Biochemist: Which surface of the target does this binder cover? The target is a NadR/Ttd14 AAA domain-containing protein from Flavobacteriaceae: MNPKKVVIAGGPGTGKTTIINKLKEREFLCYDEISRQITLQAREDGIEQLFLTEPLLFSEKLLEGRAKQFIDAENESESVVFLDRGLPDVIAYMDYIGDTYPKHFVETCESHNYDAIFILAPWQEIFYK

The starting minibinder has 63 residues: QVVIIPLPPDKKDSVLVSEDKDQSARAEPIKIEKEDGKIYATFRITMSFGGKTITLEIKIEIN

Structural biologist: It covers a largely hydrophobic patch of strands and a neighbouring helix, pairing with the edge of the target's sheet. All structures and binding outcomes here are computed predictions, not measurements.

Biochemist: Would I regret ordering the binder with Gln23 changed to Val?

Structural biologist: No, predicted binding improves, and this becomes the working design. The loop glutamine rests against target Ala116; valine also reaches target Phe118, plausibly giving that ring a nonpolar cover. The pose shifts too, and binder Ile62 leaves target Trp123.

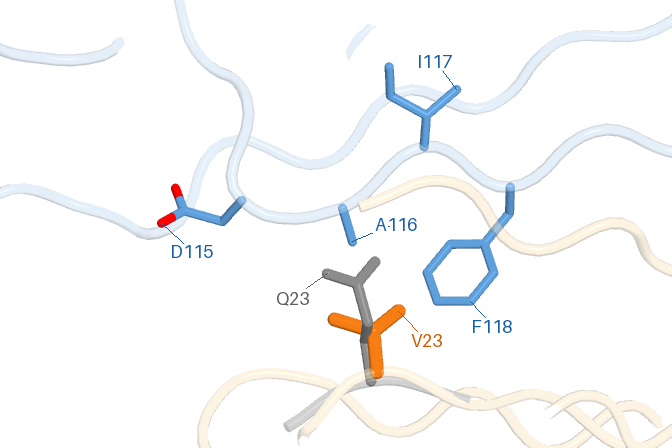
Gln23 to Val, old side chain gray and new orange, with target residues Asp115 through Phe118 in blue. Only one of the repeated predictions is pictured each time, with dashes for its possible hydrogen bonds; a bond that most other predictions lack is treated as absent in the text.

Biochemist: My colleague thinks Ile54 to Phe weakens binding. Is that so?

Structural biologist: Yes, predicted binding is far weaker. Ile54, on binder strand 5, nestles against target Phe28 and Phe82. A ring may be too bulky there, but no reliable pose emerges to confirm that.

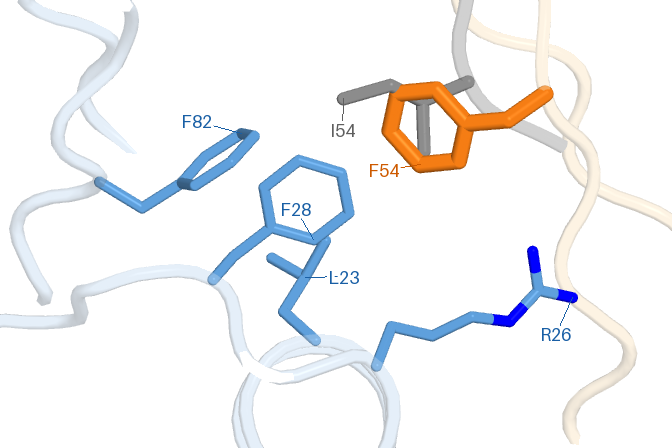
Ile54 to Phe, near target Leu23, Arg26, Phe28 and Phe82.

Biochemist: Is a design with Pro8 to Asp, Ser48 to Val and Ile60 to Leu tighter or looser?

Structural biologist: Tighter, by prediction, so all three stay. Ile60 only grazes target Thr14 and Gly15, whereas leucine settles against Gly15 and Thr18, where the helix begins. Before and after, binder position 8 lacks stable contact and 48 just brushes target Phe118. Leucine's reach may help, but its contribution isn't isolated.

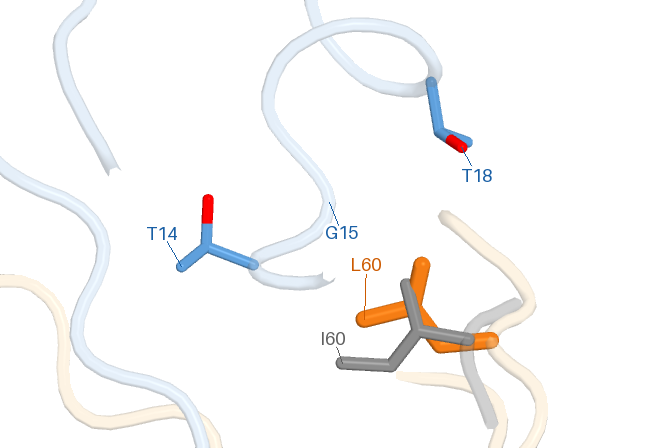
Ile60 to Leu, near target Thr14, Gly15 and Thr18.

Biochemist: Would I regret Glu57 to Asp?

Structural biologist: Not really; predicted binding is about the same, and the working design keeps glutamate. Either acid only skims target Lys22. Contacts rearrange elsewhere, with binder Leu60 trading target Gly15 and Thr18 for Thr14, to no net benefit.

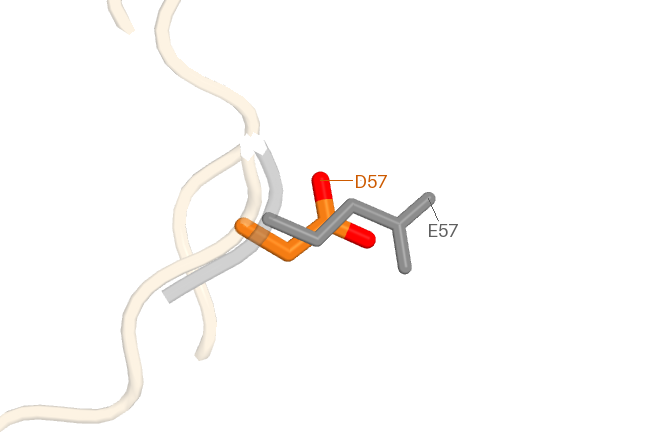
Glu57 to Asp, with no target residue close enough to draw.

Biochemist: My colleague expects poorer binding from Val3 to Ile with Leu56 to His. Do you?

Structural biologist: Yes, it is predicted to be much poorer, with no dependable pose. Val3 pairs its backbone with target Ile117 and Ile119 and touches Phe118, while Leu56 lies against target Lys22 and Leu23. Crowding the paired strand or burying a polar histidine could each be responsible.

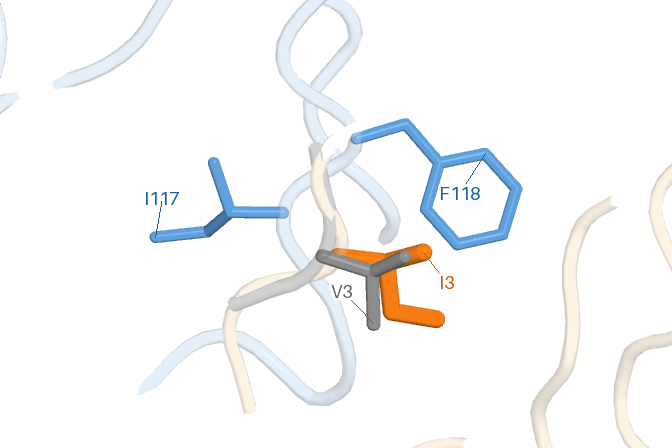
Val3 to Ile, near target Ile117 and Phe118.

Biochemist: Tighter or looser with Ile45 to Leu?

Structural biologist: Tighter in the model, and it carries forward. On strand 4, isoleucine makes no lasting target contact, but leucine reaches Ile19 on the target helix. Moving the branch outward probably fills a hydrophobic gap. Binder Ile4 also gains target Gln124, while binder Ile5 loses a backbone hydrogen bond to target Ala121.

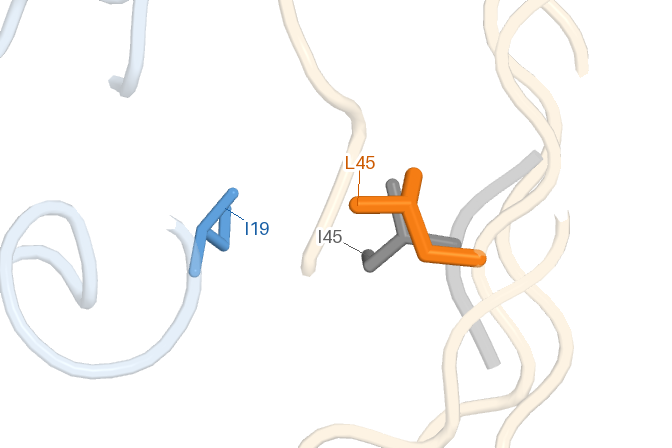
Ile45 to Leu, near target Ile19.

Biochemist: Would I regret combining Glu57 to Asp with Ile58 to Leu?

Structural biologist: Probably; predicted binding worsens. Position 57 stays peripheral, and either residue at 58 meets target Thr18, Ile19 and Lys22. Since Asp57 alone makes little difference, I suspect this stretch of helix prefers isoleucine's shape.

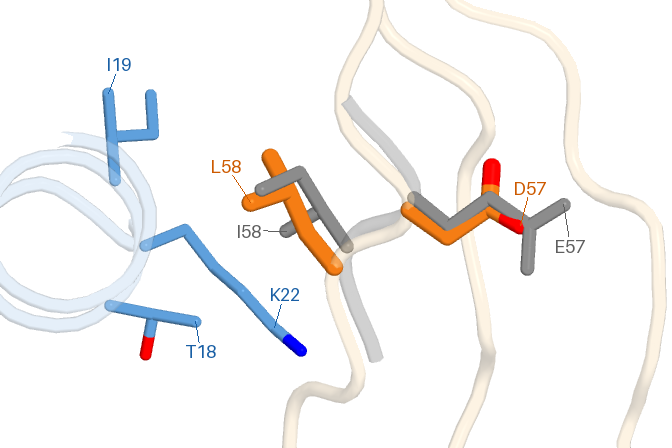
Ile58 to Leu and Glu57 to Asp, with target Thr18, Ile19 and Lys22.

Biochemist: Does Val23 to Leu weaken binding, as my colleague suspects?

Structural biologist: Yes, that is the prediction. Both residues contact target Ala116 and Phe118, but with leucine, binder Phe49 loses Ala116. The longer side chain may displace its neighbour, suggesting this spot suits something compact as well as nonpolar.

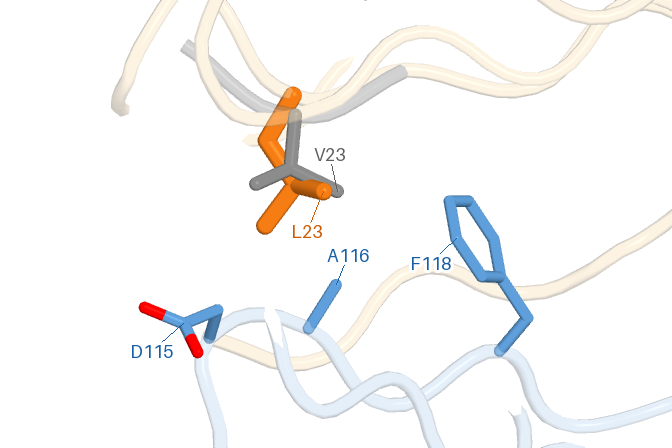
Val23 to Leu, near target Asp115, Ala116 and Phe118.

Biochemist: Which way does binding go with Ala25 to Phe, Phe49 to Met and Lys52 to Gln?

Structural biologist: It is computed to be far looser. Phe49 spans target Lys4, Val6, Val80, Phe82, Ala116 and Phe118; methionine retains only Val6, Val80 and Phe82. Gln52 preserves lysine's hydrogen bond to target Ser79 but loses its packing on Ser79 and Val80. Position 25 touches target Phe118 either way. Losing the broad ring at 49 looks costly, though any of these changes could contribute.

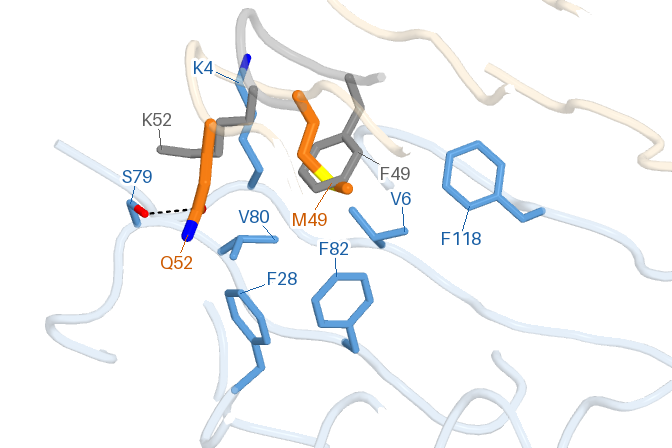
Phe49 to Met and Lys52 to Gln, with target Lys4, Val6, Ser79, Val80, Phe82 and Phe118.

Biochemist: Would I be sorry to order Ile4 to Val with Ile5 to Trp?

Structural biologist: Probably; predicted binding falls steeply. On strand 1, Val4 gives up target Gln124. Trp5 keeps target Leu120 but exchanges Phe118 for Ile19, and binder Phe49 loses target Ala116. Tryptophan's bulk may disturb the fit despite a regained backbone bond to target Ala121, but I can't separate the changes.

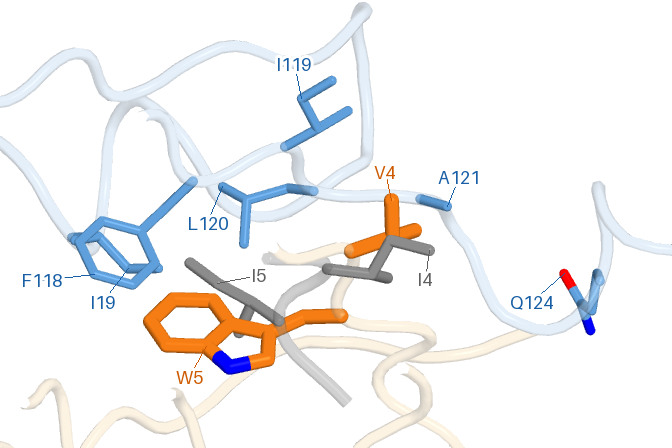
Ile5 to Trp and Ile4 to Val, with target Ile19, Phe118, Leu120 and Gln124.

Biochemist: My colleague thinks Ile4 to Thr with Ala27 to Val binds more poorly. Your opinion?

Structural biologist: No, it is predicted to bind more strongly, and both join the working design. Thr4 leaves target Gln124 and only brushes Ile119 and Ala121; position 27 has no stable contact either way. Binder Ile5 regains its backbone bond to target Ala121, but that also happens in poorer designs, so the contacts don't explain the gain.

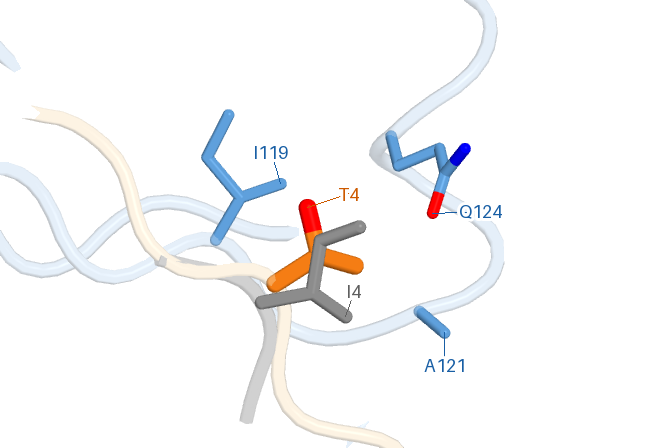
Ile4 to Thr, near target Ile119, Ala121 and Gln124.

Biochemist: Is Val2 to Pro with Leu45 to Thr tighter or looser?

Structural biologist: Much looser in the prediction, with a shifted pose. Pro2 loses valine's hold on target Ile117 and Ile119, and Thr45 meets target Phe118 instead of Ile19. Binder Gln1 and Val3 lose their backbone bonds to target Ile117. Proline may distort the strand, while threonine offers less hydrophobic surface.

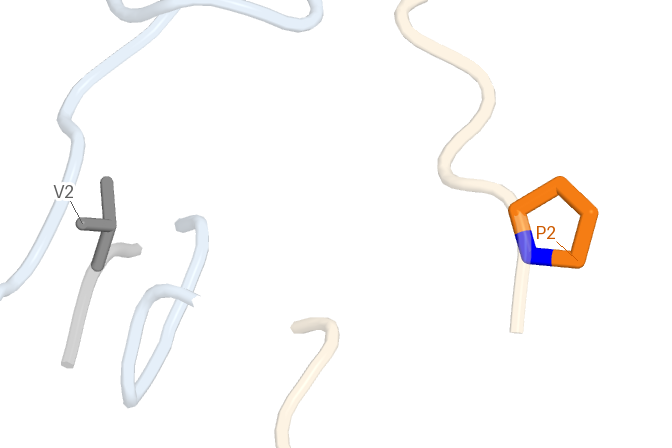
Val2 to Pro, with the old binder laid onto the new pose and no target residue close enough to draw.

Biochemist: Would I regret Glu57 to Asp on the present working design?

Structural biologist: Not really; expected binding is essentially unchanged, so glutamate stays. Both acids hardly touch target Lys22, which probably makes their length unimportant.

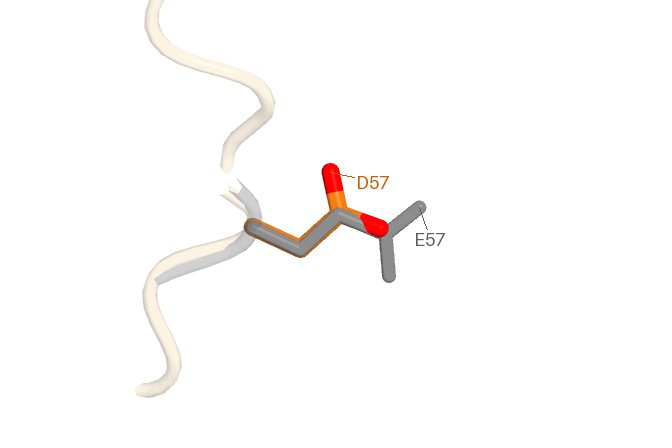
Glu57 to Asp, with no target residue within drawing range.

Biochemist: Is my colleague justified in expecting weaker binding from Gln1 to Asn with Lys21 to Pro?

Structural biologist: No, modelled binding is comparable, and neither is adopted. Asn1 keeps the backbone pairing with target Ile117 and adds a hydrogen bond to the backbone of target Tyr114, perhaps merely replacing one to water. Binder loop position 21 has no settled contact before or after.

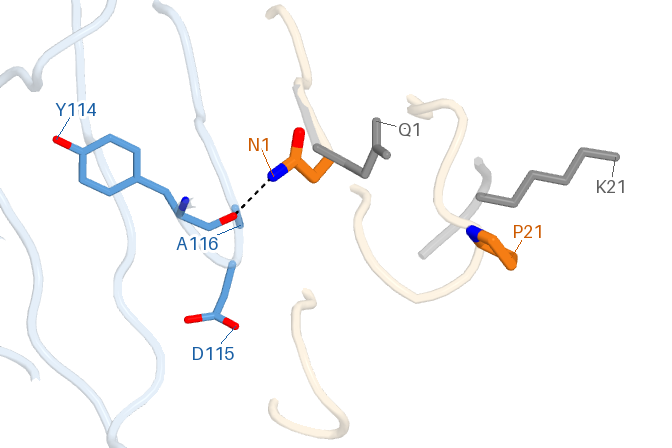
Gln1 to Asn and Lys21 to Pro, with target Tyr114, Asp115 and Ala116.

Biochemist: And Gln1 to Ile with Thr55 to Ile: tighter or looser?

Structural biologist: Far looser, the model predicts. Their respective backbone bonds to target Ile117 and Arg26 persist, and binder Phe49 loses target Ala116. Both changes replace polar side chains without gaining packing, but the contacts don't account for so large a drop.

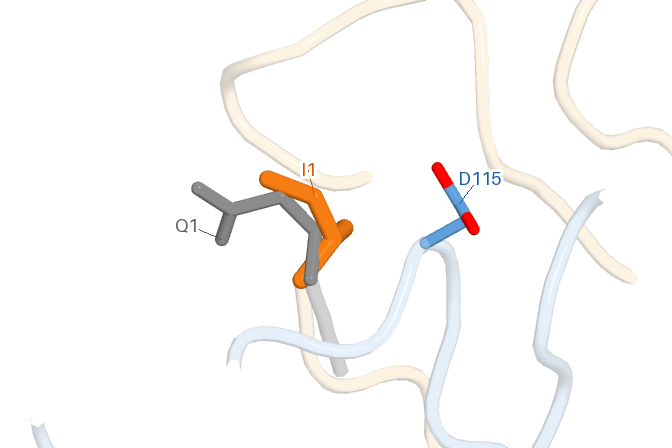
Gln1 to Ile, near target Asp115.

Biochemist: Would I regret Gln1 to Asn, Thr4 to Glu and Ile58 to Leu together?

Structural biologist: Probably; computed binding gets worse. Asn1 adds a hydrogen bond to the backbone of target Asp115, Glu4 lies more fully against target Ile119, and Leu58 keeps isoleucine's helix partners. None of that explains the loss, though Leu58 is suspect for appearing in another weaker design.

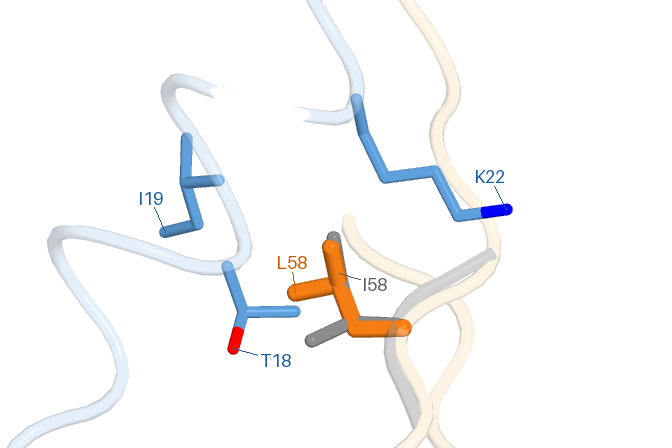
Ile58 to Leu, near target Thr18, Ile19 and Lys22.

Biochemist: My colleague expects Val2 to Ala with Thr4 to Leu to weaken binding. Does it?

Structural biologist: Yes, greatly, according to the prediction. Ala2 still touches target Ile117 and Ile119, and Leu4 presses against target Ile119 and Ala121, which threonine only grazes. Alanine presumably buries less surface than valine, but either change could be responsible.

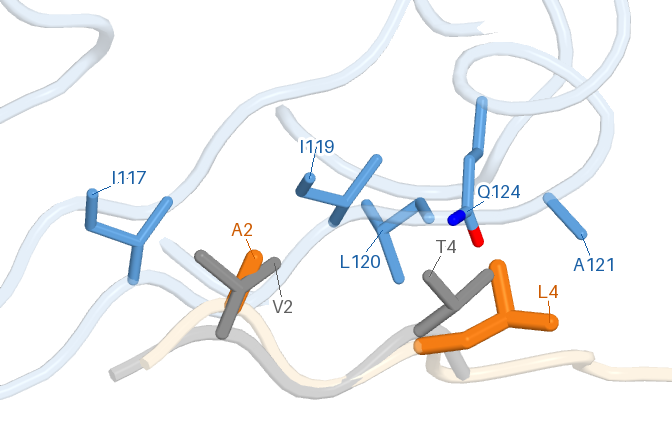
Thr4 to Leu and Val2 to Ala, with target Ile117, Ile119 and Ala121.

Biochemist: Which design comes out best?

Structural biologist: The one carrying Ile4 to Thr, Pro8 to Asp, Gln23 to Val, Ala27 to Val, Ile45 to Leu, Ser48 to Val and Ile60 to Leu. It has a confidently modelled interface and far better predicted binding than the start: QVVTIPLDPDKKDSVLVSEDKDVSARVEPIKIEKEDGKIYATFRLTMVFGGKTITLEIKLEIN

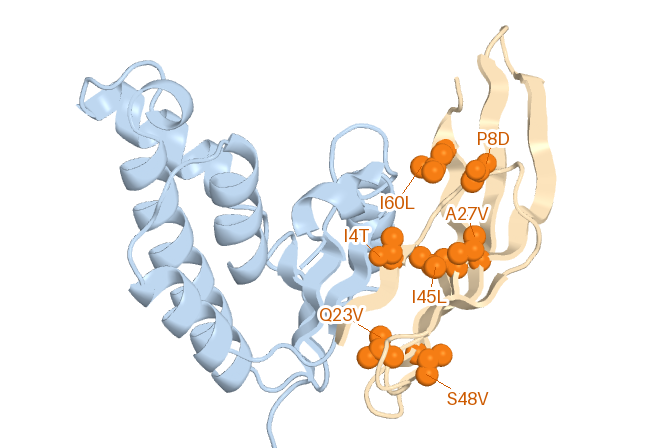
The final complex, target pale blue and binder pale orange, with side chains that differ from the start as orange spheres.

Biochemist: So what does this target want from a binder?

Structural biologist: The predictions favor a strand pairing through binder positions 1, 3 and 5 with target Ile117, Ile119 and Ala121, supported by Val2. Beside it, they favor broad aromatic Phe49 across the target sheet, with binder Val3, Ile5, compact Val23, Ala25 and Met47 around target Phe118. Binder Lys52 and Ile54 extend that cover, while aliphatic Leu45, Leu56, Ile58 and Leu60 line the target helix.

They argue against extra bulk at binder positions 23 and 54. Less certainly, because the changes come in combinations, they disfavor proline or alanine at 2, tryptophan at 5, polar residues at 45 or 56, methionine at 49, leucine at 58, and isoleucine at 1 or 55. Overall, they favor nonpolar side chains sized to fit beside an undisturbed strand pairing.